User: The target is ribosomal RNA small subunit methyltransferase G from Clostridia: MNFKEKIKNITENYGFNLNNSQIELFERYYEDLIETNKIHNLTTITEENDVIFKHFLDSILPVKLFKDNLKIIDIGCGAGFPSIPLKIINNTLNITAIDSVNKKIDFVSTEIKKLGISSGFDAIHTRIEDLAKNSTYREQFDYVISRALAKIRTNIEYSAPFLKQNGLIICYKGNNYLEELSESENALKGLNCKVIDIKEYYISEIDAKRYIIIIKKIGKTPNKYPRSGNKPRLSPL
The starting nanobody is: QVQLQESGGGLVQPGGSLRLSCAASGSISGLIYVGWYRQPPGKQREWVATILRSGSLDYADSVKGRFAISRDNAKNTVYLQMNDLKPEDTAVYYCNAFGGIPLSWGQGTQVTVSS
Where do they meet?

Reply: The site spans helical target residues from Y177 to K189 and strand residues C193 to I198, E200, K209 and Y211. Numbering is sequential along each chain, so residues from 177 upward are the target's and lower ones the nanobody's. All structures and outcomes here come from prediction, with nothing measured in a lab.

User: The first step makes I32->V and Y33->L in CDR1, plus G99->D and L103->F in CDR3. I32 touches I196 and I198, Y33 touches L178, G99 grazes K194, and L103 has no lasting partner.

Reply: This is predicted to improve binding greatly and becomes the current lead. V32 meets V195, D197 and I198, L33 brushes L178 and I198, and D99 stays peripheral. F103 reaches L181 and S182. Better hydrophobic fit may outweigh S56 losing its hydrogen bond to E200.

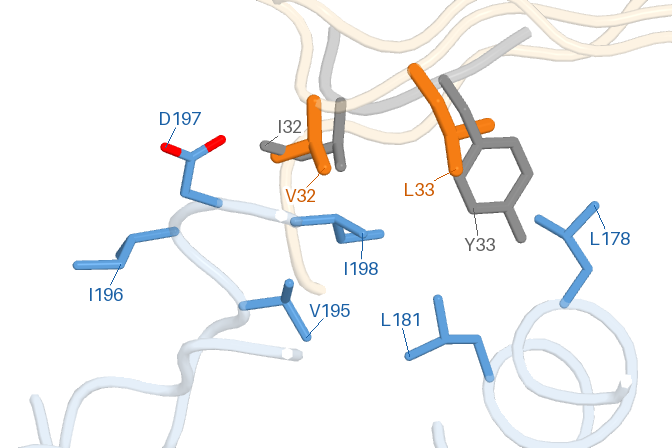
I32->V and Y33->L near L178, L181 and V195 to I198, with old side chains gray, new ones orange and target residues blue. These views use one predicted model apiece and draw its polar contacts as dashes; some don't hold up in repeat predictions, and the text doesn't count them.

User: Next are S56->Y in CDR2 and G100->H. S56 grazes E200, and G100 makes a backbone hydrogen bond with V195.

Reply: The pair ranks far lower. Y56 lies against E200 and Y211, but H100 loses the backbone bond and I101 leaves K194. Loosening CDR3 from the strand probably costs more than the ring adds.

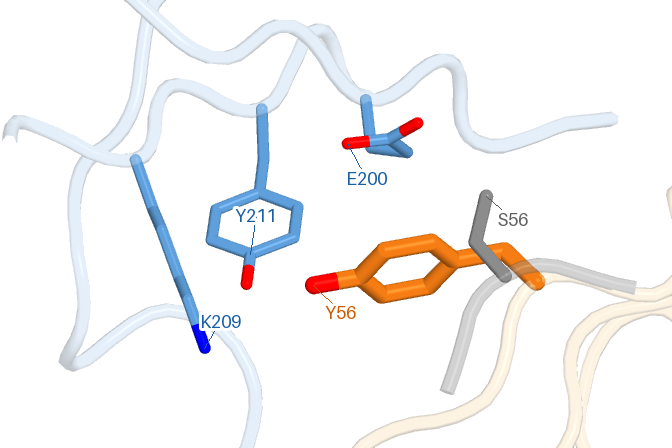
S56->Y beside E200, K209 and Y211.

User: What about V32->N, S56->F, I101->S and F103->S? V32 touches V195, D197 and I198, S56 grazes E200, I101 meets K189 and K194, and F103 meets L181 and S182.

Reply: They are predicted to be very harmful. No reliable placement emerges, so new contacts are unknown. Replacing nonpolar contact residues with polar ones is a plausible cause.

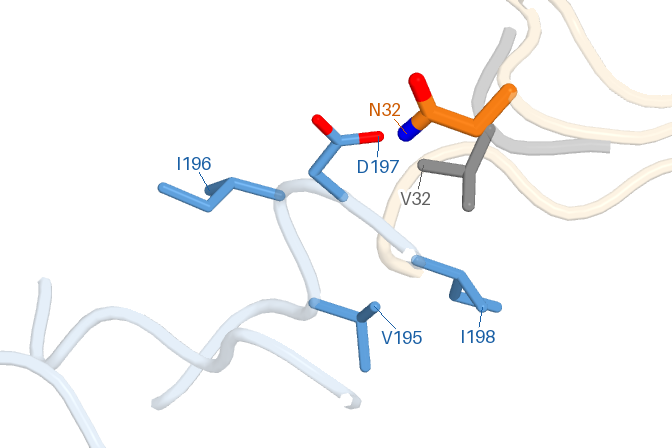
V32->N near V195 to I198, laid onto the earlier design's pose.

User: And V32->I with L33->Y, restoring the original CDR1? V32 sits on the strand, and L33 brushes L178 and I198.

Reply: This is predicted to bind much more weakly. I32 touches V195, I196 and I198, Y33 rests on L178, and S56 regains its bond to E200. The contacts don't explain the drop, but the smaller pair appears important, though their shares cannot be separated.

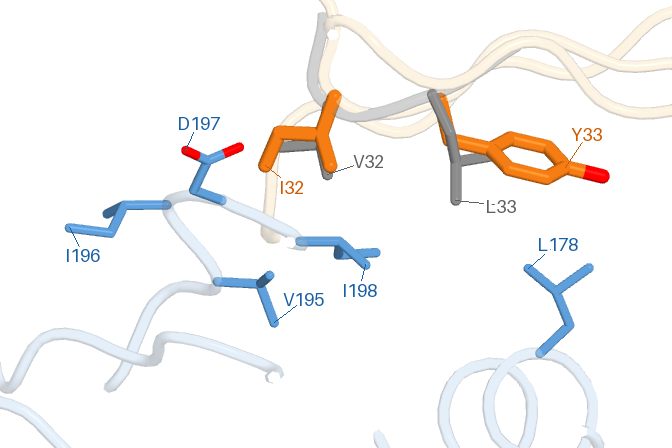
V32->I and L33->Y near L178 and V195 to I198.

User: Now V32->I, D58->F, D99->N and G100->L. V32 and G100 hold the strand, and D99 grazes K194 and V195. D58, in CDR2, forms a salt bridge with K209 and a hydrogen bond with Y211.

Reply: The variant ranks far lower, and its position on the target is uncertain. Phenylalanine cannot make the polar bonds of D58, which may contribute.

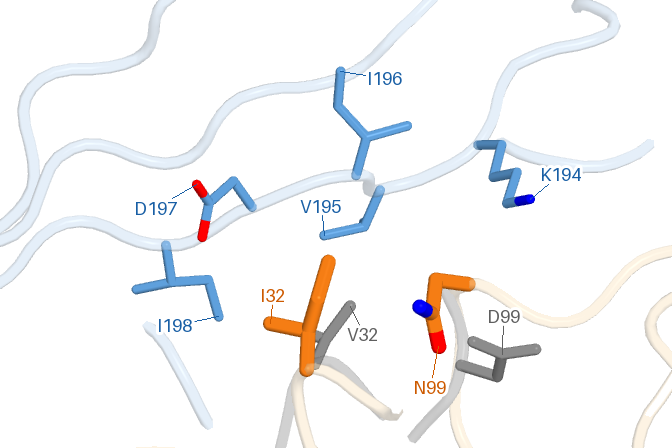
V32->I and D99->N near K194 to I198.

User: How do L33->F, T50->N, L52->E and G100->L fare? L33 brushes L178 and I198. In CDR2, T50 grazes Y177 and L178, and L52 touches I198. G100 bonds to V195.

Reply: They are predicted to impair binding severely, leaving no trustworthy model of the complex. A charge beside hydrophobic I198 could be costly, as could bulk at 33 or 100.

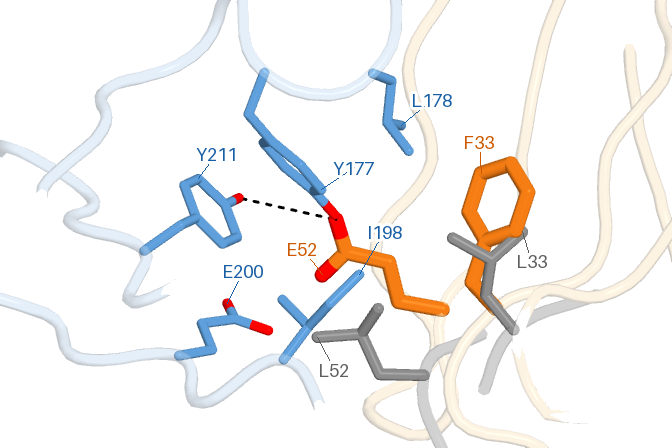
L52->E and L33->F near Y177, L178, I198, E200 and Y211.

User: Then T50->G, L57->I, D58->P and D99->G? D58 bonds to K209 and Y211. The others touch lightly: T50 at Y177 and L178, L57 at K209, D99 at K194 and V195.

Reply: This ranks lower. The nanobody shifts, bringing L33, P58 and framework Y37 against L178, while G50 and I57 make no lasting contact and G99 grazes V195. I101 and P102 lose their partners. Losing the D58 bonds may permit that slide.

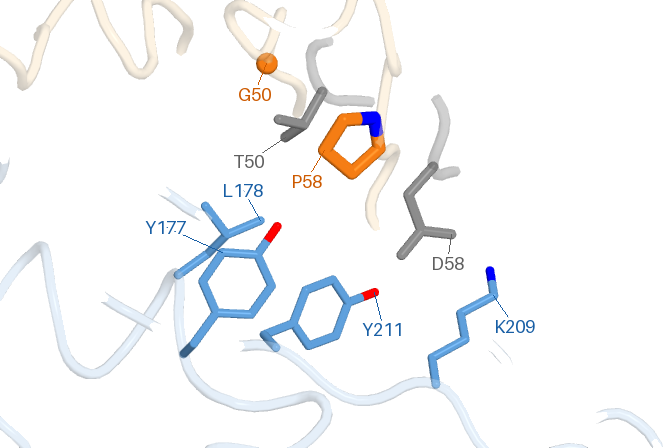
D58->P and T50->G near Y177, L178, K209 and Y211.

User: Consider L52->I, D99->Y, G100->V and P102->N. L52 touches I198, D99 grazes the strand, G100 bonds to V195, and P102 rests on E185.

Reply: Predicted binding is weaker. V100 keeps the backbone bond and N102 hydrogen-bonds to E185, but I52 only skims I198, Y99 finds no partner, and I101 trades K194 for L188. Branching near the backbone may spoil the fit at 52 or 100.

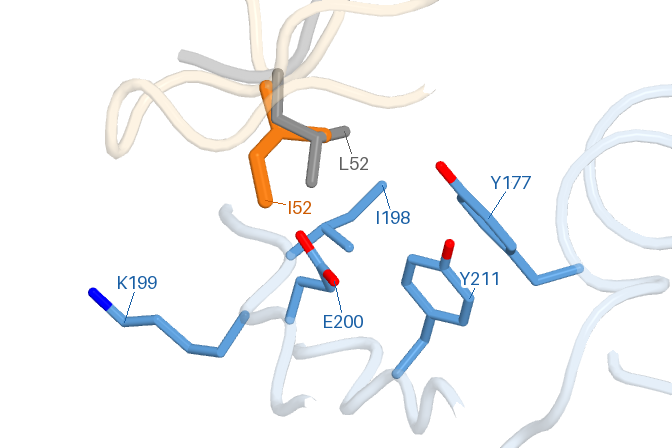
L52->I near Y177, I198, K199, E200 and Y211.

User: What about I101->V and P102->G? I101 lies against K189 and K194, and P102 against E185.

Reply: The pair is predicted to be helpful and becomes the current lead. V101 keeps both lysines, G102 only brushes E185, and L33 settles onto L178 while V32 leaves D197. A smaller, more flexible loop tip may seat the nanobody better.

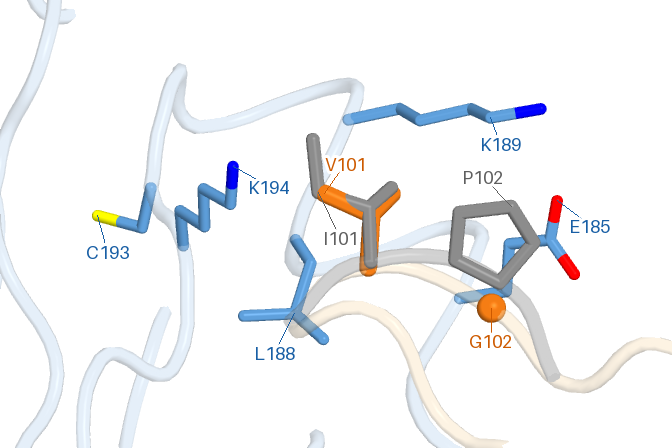
I101->V and P102->G near E185, L188, K189, C193 and K194.

User: Next come S56->R and G100->R. S56 now rests on E200, and G100 still bonds to V195.

Reply: These rank lower. R56 only grazes E200, with no salt bridge. R100 keeps the backbone bond and lies along K194 and V195, while D58 comes close to E200. Like charges near each other may explain the loss.

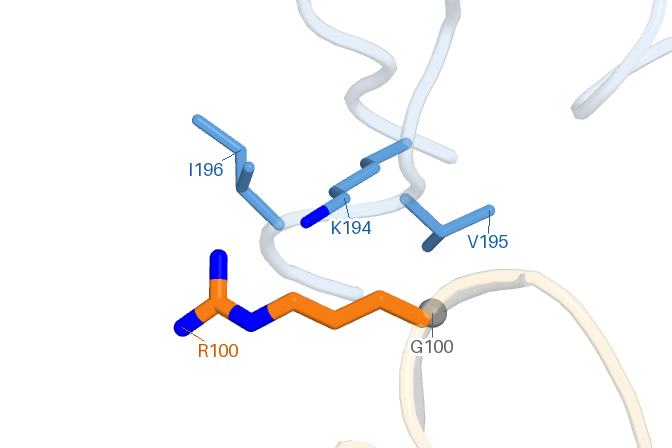
G100->R beside K194, V195 and I196.

User: And R53->K, S54->N, D58->N and D99->K? R53, in CDR2, bonds to the I196 backbone and forms a salt bridge with D197. S54 is free, D58 holds K209 and Y211, and D99 grazes K194.

Reply: They are predicted to be harmless, with no real gain, so the current lead stays. K53 keeps the backbone bond, N58 hydrogen-bonds to E200, K209 and Y211, and N54 and K99 remain peripheral. Both salt bridges go, suggesting that hydrogen bonds can suffice.

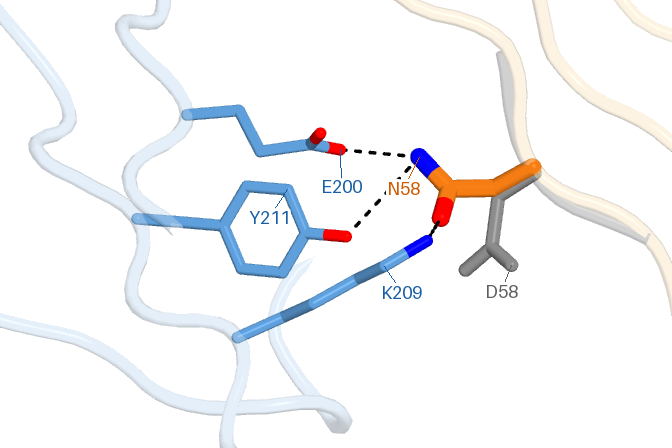
D58->N beside E200, K209 and Y211.

User: Then L57->R and V101->I? The L57 backbone now bonds to K209, and V101 touches K189 and K194.

Reply: This ranks about the same and is not carried forward. R57 only skims E200 and K209, and I101 keeps both lysines. Since isoleucine seems acceptable, the earlier gain may owe more to G102, though no variant isolates it.

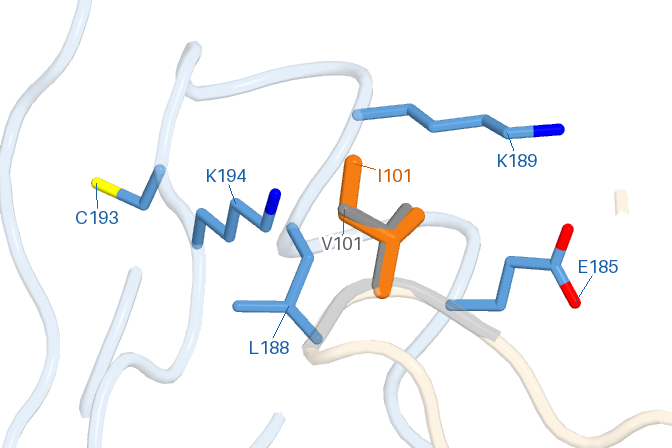
V101->I near E185, L188, K189, C193 and K194.

User: How about L52->R, R53->K, S56->Y and F98->N? L52 touches I198, R53 holds I196 and D197, S56 meets E200, and F98, in CDR3, lies on L181 and V195.

Reply: The set is predicted to impair binding. R52 stays on I198 and gains bonds to Y177 and E200, and Y56 meets E200. But K53 only grazes I196, and N98 loses contact. The new polar bonds probably cannot replace the ring and the hold at 53.

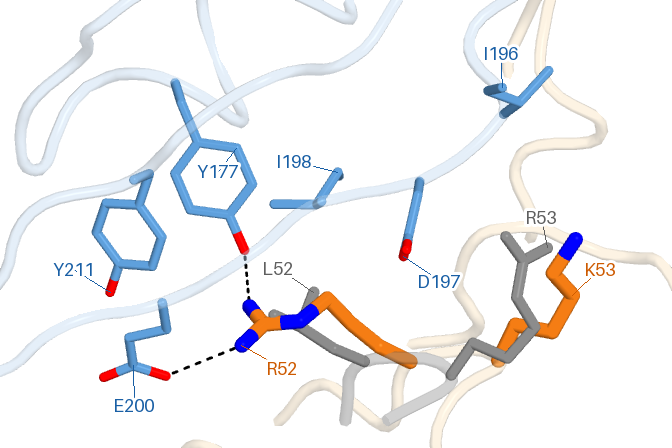
L52->R and R53->K near Y177, I196 to I198, E200 and Y211.

User: What of L52->N, D99->W, G100->I and G102->Y? L52 touches I198, G100 bonds to V195, and D99 and G102 graze K194 and E185 respectively.

Reply: This ranks far lower, with no dependable docking position. Large side chains may crowd CDR3, and asparagine is a poor chemical match for I198.

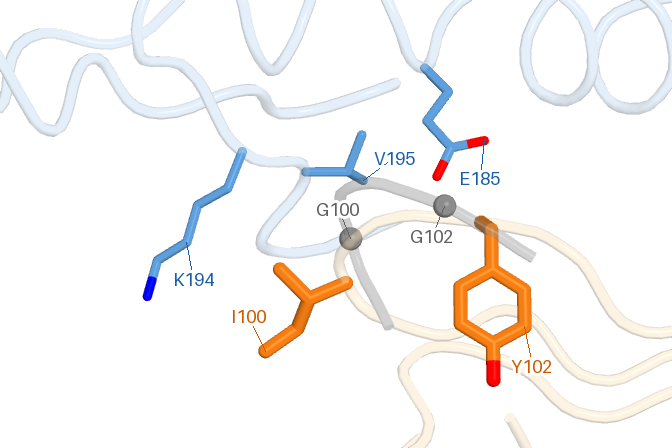
G100->I and G102->Y near E185, K194 and V195.

User: And R53->L with D58->Y? R53 bonds to I196 and D197, and D58 to K209 and Y211.

Reply: They are predicted to bind much more weakly. L53 merely skims I196, and Y58 leans on E200. Unlike lysine and asparagine together at these positions, they keep none of the hydrogen bonds, which probably explains the difference.

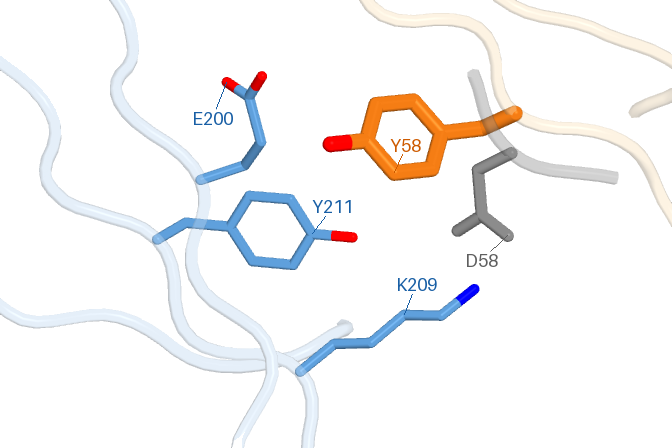
D58->Y beside E200, K209 and Y211.

User: Which design is best overall, and what does this target want?

Reply: The best carries I32->V, Y33->L, G99->D, I101->V, P102->G and L103->F. It ranks far above the start and has a confidently predicted interface: QVQLQESGGGLVQPGGSLRLSCAASGSISGLVLVGWYRQPPGKQREWVATILRSGSLDYADSVKGRFAISRDNAKNTVYLQMNDLKPEDTAVYYCNAFDGVGFSWGQGTQVTVSS

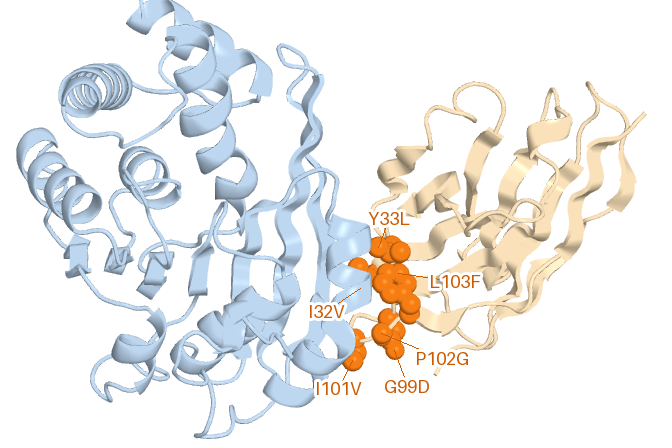
The final complex, with the target pale blue, the nanobody pale orange and side chains that differ from the start as orange spheres.

The predictions favor hydrophobic cover over the target's L178, L181, V195 and I198: compact V32 and L33, leucine at 52, and rings at 98 and 103, with framework W47 also on L178. Beside that patch, they favor hydrogen-bonding side chains, arginine or possibly lysine at 53 for the I196 backbone, and aspartate or asparagine at 58 for K209 and Y211.

In CDR3 they favor glycine at 100 against V195, valine or isoleucine at 101 against K189 and K194, and glycine at 102. Position 99 seems to accept either charge. They disfavor bulk at 56 and 100, the I32 and Y33 pair, polar replacements in the hydrophobic patch, and rings or proline at 58. Because edits always came in groups, each single-position preference remains an inference.